User: How can a small helical binder cover exposed aromatic and aliphatic side chains while also satisfying the charged groups beside them? That is the problem at this site on a GIY-YIG domain-containing protein from Bacteroidales.

Target sequence: MRKGAFLNLYDEDKLYDIIYYHNPSHWIDNKIDDLNPISDEARWSEEIKYYEGGVISESIKNLPTNTGGIYMFYLKGINLPFIEKYVVYIGRCHYSEGRQHIRKRAKEYDSDESRTDIVRMKKYWKDYLFYRYYPETNNEQIDKDEVALIRAIRPPFNSEIPDKLDVQPTEKAF

Starting minibinder, 66 residues: EIDALEALERFLNPDEARRVLREISERVGKRRAPRALFQVIIAASKTDDEEEILREAERIIDRFAQ

Here is the predicted structure of the unmutated complex.
């Protein structure tokens, strides 16, 4: 798929879902080639609620310690039509045995009071936050995948995306 | 669950919140309006600056009005 033909065939609701939807299978359908390795939905973790009862969930506390990877924070439970899941932040965790792993990194977000976007994400969206990760131990690959995923999805709580204007959906590789 | 006006009033004074809702209602089709509203609320949650919120709201409404 490319520009004109793809954009002429897309329903705007579907395009909106692609831009804000966390589902890797939609990335494949839109042929985002830089994401092919990480668009394998079977390798992404199950959906994890980040907070339960005001504290990080048992699932976060029990994340693996033998991997790094890419992860997404996204919102669920927003009672608006056509909005099921909305990715708000993408990050990565390098892996080094005994030192850096997904569990440690995921827990650090709860205590983070220094990064303004993370603090705001937690402050305003705490009850709606969900988490998924893609395990990976090759740190070079992790860095490449994070950049590619952030550029493809453009989550609002990440650092600014290089484009100074909101790119029209018709100009994306969707 | 969040009421649309209540959600905007978390970030904007009541007069401005009503104005944003009116602009969405008048300029964005009913099918797309909920997504435009949600995008405004997300943008508003990123700053304490009411003027920045209003600028982002106008940009978002313009995009969805096309």
């Amino acid at each position: 798929m490319r520009k004109g033909a793809f954009l002429n065939l897309y329903d705007e609701d579907k395009l909106y879902d692609i831009i804000y939807y966390h589902n890797p299978s939609h990335w494949i359908d839109n042929k985002i080639d830089d994401l092919n390795p990480i668009s394998d939905e079977a390798r992404w973790s199950e959906e994890i609620k980040y907070y339960e009862g005001g504290v990080i969930s048992e699932s976060i506390k029990n994340l693996p310690t033998n991997t790094g990877g890419i992860y997404m924070f996204y919102l669920k439970g927003i009672n608006l039509p056509f909005i099921e899941k909305y990715v708000v932040y993408i990050g990565r965790c390098h892996y080094s045995e005994g030192r850096q792993h997904i569990r440690k990194r995921a827990k650090e977000y709860d205590s983070d009071e220094s990064r303004t976007d993370i603090v705001r994400m937690k402050k305003y969206w705490k009850d709606y936050l969900f988490y998924r990760y893609y395990p990976e131990t090759n740190n070079e690959q992790i860095d490449k995948d994070e950049v590619a995923l952030i550029r493809a999805i453009r989550p609002p709580f990440n650092s600014e995306i290089p484009d100074k204007l909101d790119v029209q959906p018709t100009e994306k590789a969707f | 669950e969040i009421d649309a006006l209540e959600a905007l009033e978390r970030f904007l004074n009541p007069d401005e919140a009503r104005r944003v809702l009116r602009e969405i209602s008048e300029r964005v089709g009913k099918r797309r309006a909920p997504r435009a509203l949600f995008q405004v609320i997300i943008a508003a949650s990123k700053t304490d600056d009411e003027e920045e919120i209003l600028r982002e709201a106008e940009r978002i409404i313009d995009r969805f009005a096309q």

Advisor: It has to match both shape and polarity. All structures and binding outcomes here are computed predictions, not measurements.

The binder starts out relying mainly on helix 3. Its Phe38 lies against target Ile78, Leu80, Ile83 and Tyr86, while its Ile41, Ile42 and Ser45 gather around target Trp125. Binder Arg31, Arg32 and Arg35 form salt bridges with target Glu12 or Asp13, and binder Asp48 pairs with target Arg120. Each trial makes replacements in the running best, initially this design.

User: Is the S45I variant predicted to bind more strongly than the running best?

Advisor: No, it is predicted to be weaker. Binder Ser45 sits against target Tyr124 and Trp125 and hydrogen-bonds to the tryptophan. Isoleucine removes the hydroxyl and adds branched bulk. Either could hurt, but the variant has no reliable pose to show which.

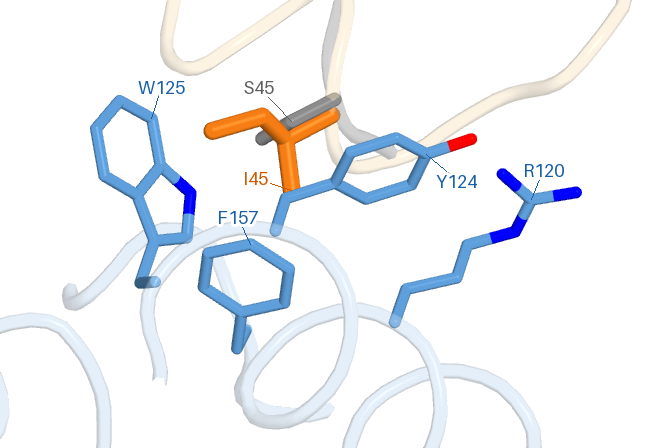
S45I laid onto the earlier pose near target Tyr124 and Trp125, with the old side chain gray, the new one orange and target residues blue. Each close-up shows one of several predicted models, with close polar atoms joined by dashes; some don't hold up in repeat predictions, and the text doesn't count them.

User: What happens to binding with R35Y+S45W?

Advisor: Predicted binding decreases. Binder Arg35 pairs with target Asp13 and touches Tyr16 and Ile83. These replacements remove both its charge and the binder's Ser45 hydroxyl. The variant cannot be placed confidently, and neither change can be blamed alone.

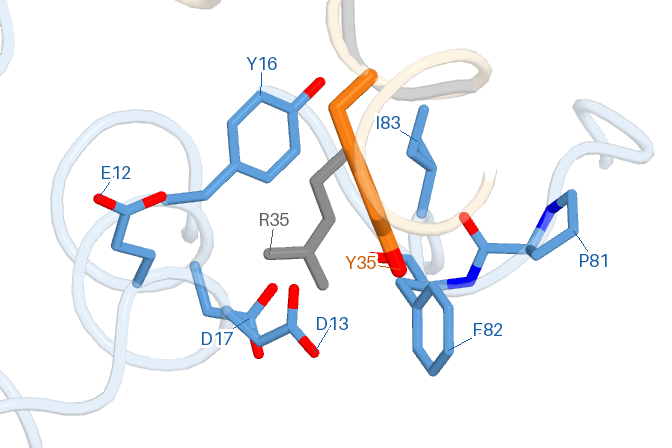
R35Y laid onto the earlier pose, near target Asp13, Tyr16 and Ile83.

User: S45L: good idea or bad idea for binding?

Advisor: Bad idea; modelled binding drops. Leucine branches farther from the backbone than isoleucine, yet it too cannot hydrogen-bond to target Trp125. Its placement is uncertain, but the results suggest that a hydrophobic side chain is a poor substitute for this serine.

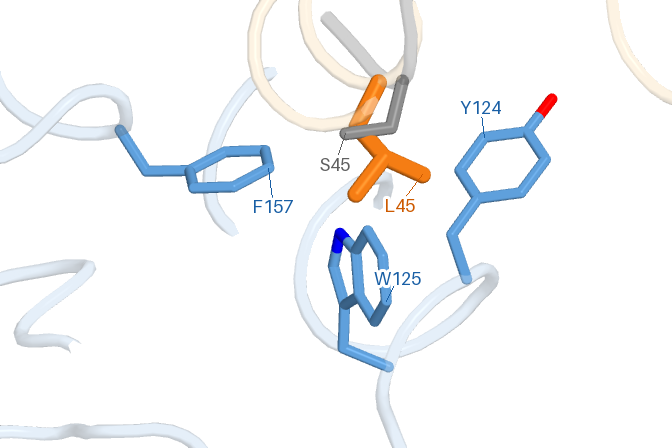
S45L laid onto the earlier pose, beside target Tyr124, Trp125 and Phe157.

User: Assess whether R35W+T47Y is likely to gain or lose affinity.

Advisor: It is likely to lose affinity. Tryptophan cannot keep binder Arg35's salt bridge to target Asp13, while tyrosine enlarges binder Thr47, a loop residue that only grazes target Arg120. Without a dependable pose, the cause stays open.

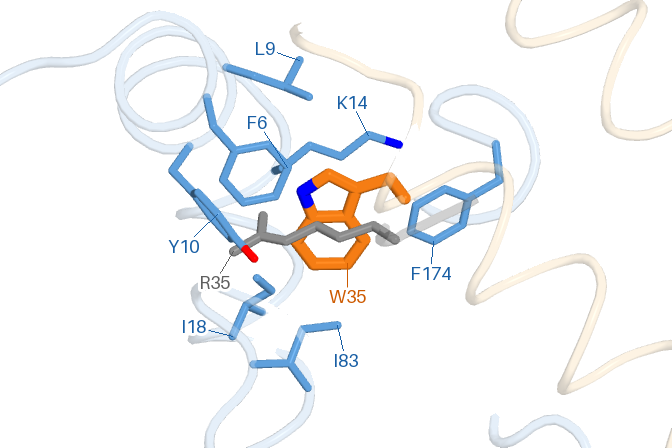
R35W with target Phe6, Tyr10, Ile18 and Ile83.

User: Is I41F+K46Y expected to be a stronger binder than the running best?

Advisor: No, it is expected to be weaker, so the starting design stays. Binder Ile41 rests on target Trp125, and binder Lys46 lies along target Pro156 and Phe157, hydrogen-bonding to the proline's backbone. The rings might crowd these contacts or forfeit that bond, though no trustworthy pose emerges.

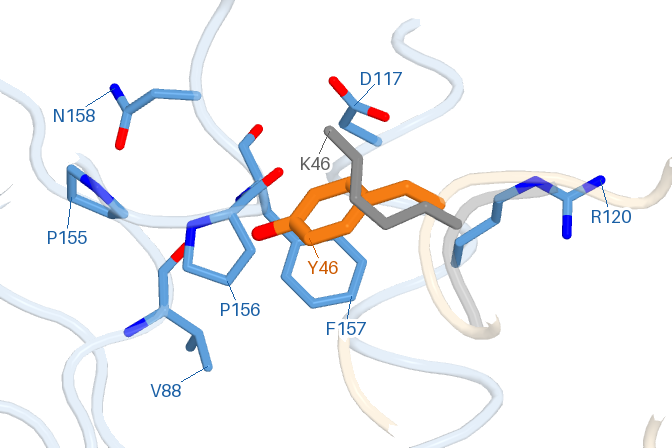
K46Y laid onto the earlier pose, near target Pro156 and Phe157.

User: Suppose I introduce P34G+F38M. What happens to binding?

Advisor: Predicted binding increases greatly, and this becomes the running best. Binder Pro34 leans on target Pro81, whereas glycine only skims that loop. Binder Met38 keeps the phenylalanine's contacts with target Ile78, Leu80 and Tyr86, but not Ile83.

The binder also shifts. Its Glu1 meets target Gly77, its Ile2 forms a backbone hydrogen bond with target Asn79, and its Leu37 reaches target Leu80. Some packing on target Glu12, Trp125 and Pro156 is lost. A smaller residue and a flexible one may let the helix settle differently, but the credit belongs to the pair.

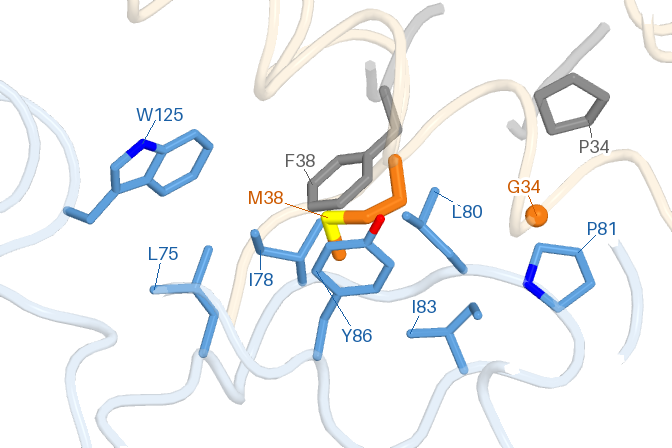
P34G+F38M among target Ile78, Leu80, Pro81, Ile83 and Tyr86.

User: Is R10V a good or bad idea for binding?

Advisor: Bad idea; computed binding drops sharply. In the running best, Arg10 on binder helix 1 hydrogen-bonds to the backbone of target Tyr124. Valine hardly reaches that residue, and the pose moves. The position probably needs a long hydrogen-bond donor.

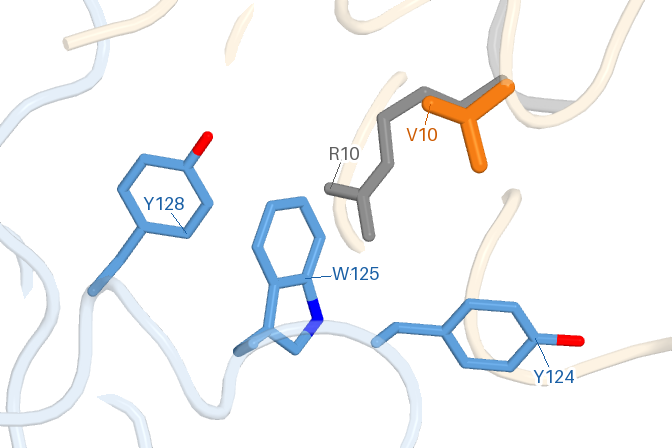
R10V beside target Tyr124, Trp125 and Tyr128.

User: Is G34V likely to gain or lose affinity?

Advisor: It is likely to lose a great deal. Where binder Gly34 barely meets the surface, valine presses on target Phe6, Leu80, Pro81 and Ile83, and binder Ile42 regains target Trp125. More contact need not mean a better fit: branched bulk here may keep the helix from seating well.

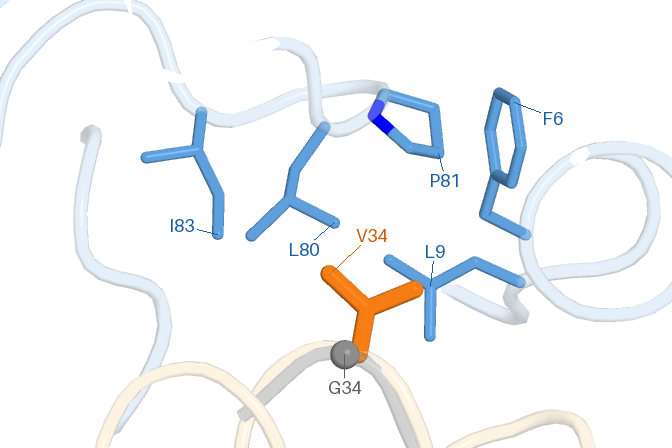
G34V, with the old binder laid onto the new pose, near target Phe6, Leu80, Pro81 and Ile83.

User: Is D48W predicted to bind more strongly than the running best?

Advisor: No, it is predicted to be far weaker. Binder Asp48, in the loop after helix 3, forms a salt bridge with target Arg120. The variant has no reliable placement, but losing that charge pair is a plausible cause.

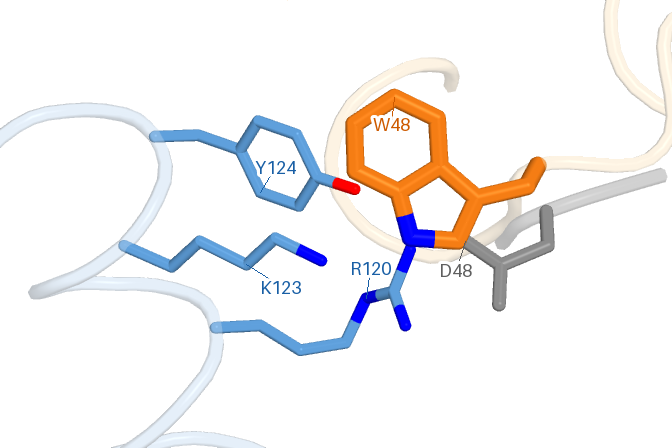
D48W laid onto the earlier pose, near target Arg120, Lys123 and Tyr124.

User: What happens to binding if I introduce R35L?

Advisor: Modelled binding increases, and R35L is carried forward. In the shifted pose, binder Arg35 lies against target Ile18 and Ile83 without its original salt bridge. Leucine keeps both contacts and adds target Tyr86. It probably suits these nonpolar neighbours better than an unpaired charge does.

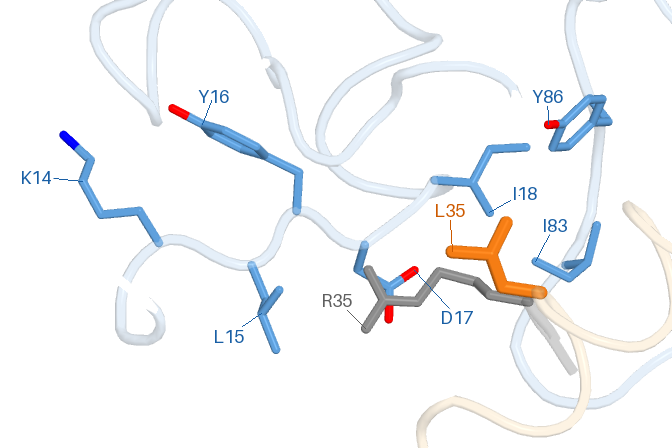
R35L among target Ile18, Ile83 and Tyr86.

User: R31I: good idea or bad?

Advisor: Neither, really. Predicted binding holds steady, so the running best keeps Arg31, which only brushes target Phe82. Isoleucine adds faint contacts with target Lys14 and Ile18, and a shift brings binder Leu35 against target Asp17. These changes appear too peripheral to matter.

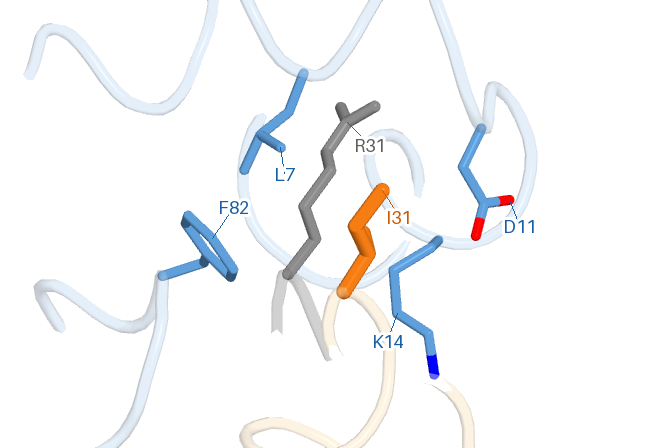
R31I near target Lys14 and Phe82.

User: Assess whether Q39Y+I60Q is likely to gain or lose affinity.

Advisor: It is likely to lose affinity heavily. Binder Gln39 grazes target Tyr86 and Ala173, while tyrosine packs against Tyr86 and Phe174. However, binder Leu35 loses target Tyr86, and binder Ile42 trades target Leu75 for Trp125. Position 60 on binder helix 4 has no lasting target contact either way, though glutamine might disturb the binder's own packing. The two effects cannot be separated.

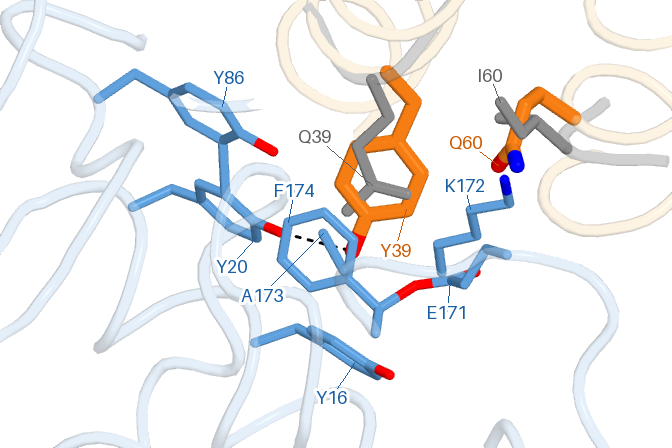
Q39Y+I60Q with target Tyr86, Ala173 and Phe174.

User: Is M38V expected to be stronger than the running best?

Advisor: No, it is expected to be much weaker. Valine keeps binder Met38's contacts with target Leu80 and Tyr86 but exchanges Ile78 for Ile83 as the pose moves. A short, branched side chain seems unable to span this patch as methionine does.

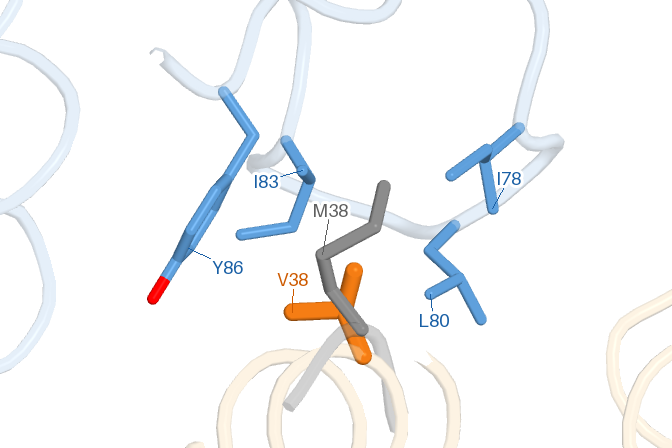
M38V among target Ile78, Leu80, Ile83 and Tyr86.

User: What does R32L+S45M do to binding?

Advisor: Computed binding decreases. Binder Arg32 touches target Leu15, a contact leucine does not keep. Binder Met45 lies against target Met121, Trp125 and Phe157 but lacks the serine's hydrogen bond to Trp125.

As the pose shifts, the backbone hydrogen bond to target Arg120 passes from binder position 45 to Ala44, and binder Arg10 gains target Trp125. Binder Phe11 loses target Tyr124 and Trp125, and binder Leu35 loses target Ile18. The losses may outweigh the gains, but neither replacement is isolated.

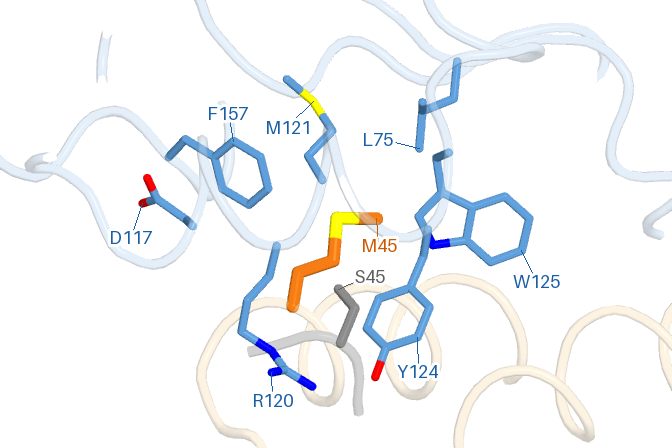
S45M near target Arg120, Met121, Trp125 and Phe157.

User: Q66H: good or bad for binding?

Advisor: Neither; predicted binding holds steady, and the replacement is not kept. The binder's last residue makes no persistent target contact as glutamine or histidine.

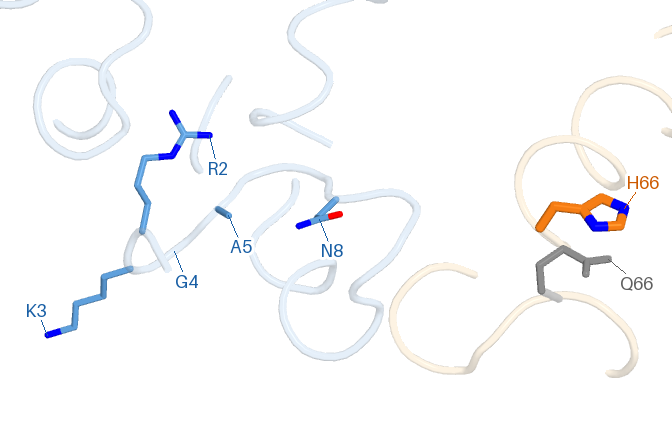
Q66H with target Arg2, Lys3 and Asn8.

User: Is A65W likely to gain or lose affinity?

Advisor: Likely neither; modelled affinity holds, and the binder keeps Ala65. This helix 4 position does not engage the target before or after, so the large ring presumably has nothing to bind.

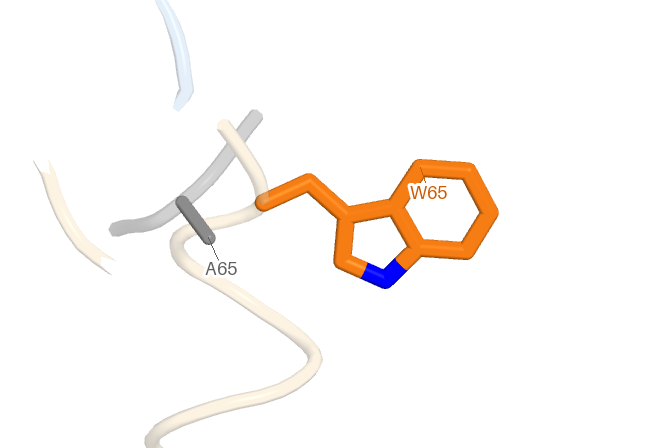
A65W, with no target residue close enough to be drawn.

User: Is I41L predicted to bind more strongly than the running best?

Advisor: Yes, it is predicted to be stronger and becomes the running best. Both side chains rest on target Trp125, and binder Ile42 loses target Leu75, so the contacts do not explain the gain. Leucine may fit the ring better or favor the helix more.

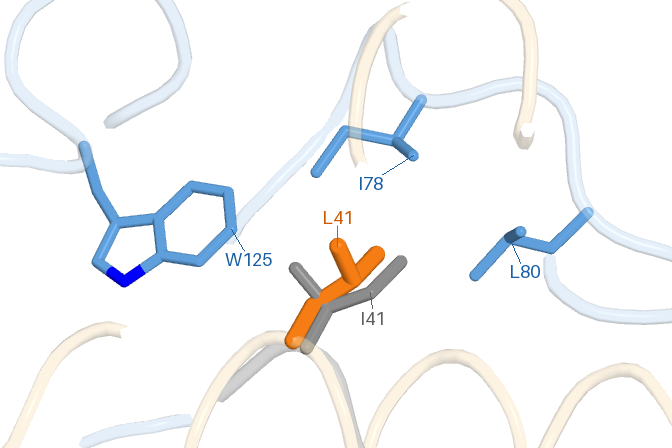
I41L beside target Ile78, Leu80 and Trp125.

User: What happens to binding with L37S+S45F?

Advisor: Predicted binding decreases sharply. Binder Leu37 packs against target Leu80, which serine scarcely reaches. Binder Phe45 keeps the backbone bond to target Arg120 and the packing on Tyr124 and Trp125, and adds Phe157, but loses the hydrogen bond to Trp125. Binder Ile2 also gains target Ile78. Either loss, or both, could account for the decline.

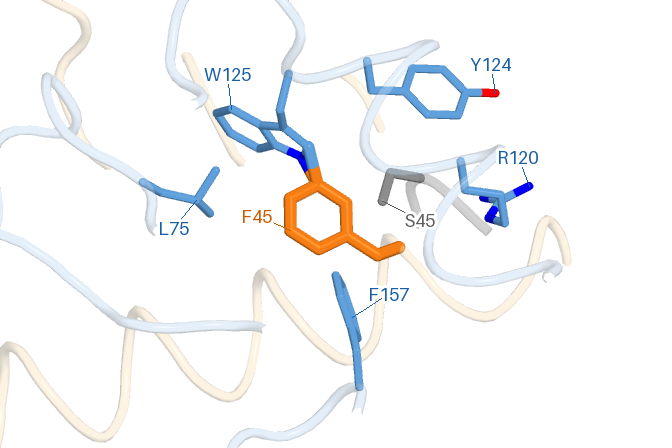
S45F among target Arg120, Tyr124, Trp125 and Phe157.

User: Which design is best overall?

Advisor: The one carrying P34G+R35L+F38M+I41L. It is predicted to bind far better than the start, and its interface is modelled with confidence.

Final sequence: EIDALEALERFLNPDEARRVLREISERVGKRRAGLALMQVLIAASKTDDEEEILREAERIIDRFAQ

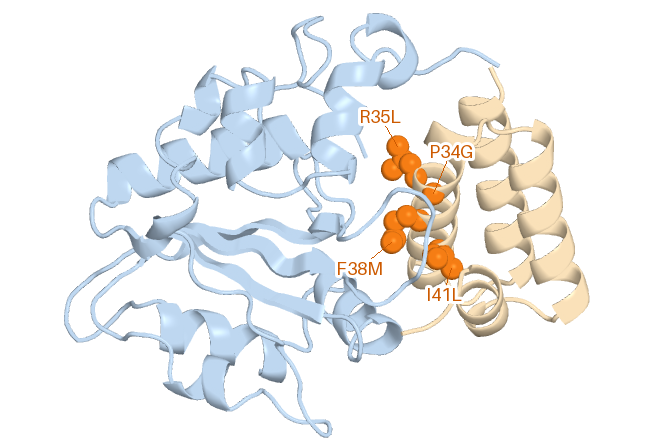
The whole final complex, with the target pale blue, the binder pale orange and side chains that differ from the start as orange spheres.

User: What does this target want from a binder?

Advisor: The predictions favor a helix with a mostly aliphatic face. Binder Leu35, Leu37 and Met38 cover the patch formed by target Ile78, Leu80 and Tyr86. Binder Leu41 meets target Trp125, and binder Ile42 meets target Tyr86, Pro156 and Phe157. Glycine at binder position 34 and flexible methionine at 38 are favored together, and valine fares badly at either.

They also favor polar anchors around that face: binder Arg10 to the backbone of target Tyr124, small Ser45 to target Trp125, and Asp48 to target Arg120. Binder Lys46 bonds to the backbone of target Pro156, and binder Phe11 covers target Tyr124 and Trp125, though neither contribution is isolated.

For predicted affinity, avoid bulky hydrophobic residues at binder position 45, and avoid trading the anchors for extra packing. Expect little from binder positions 31, 65 and 66, which hardly engage the target.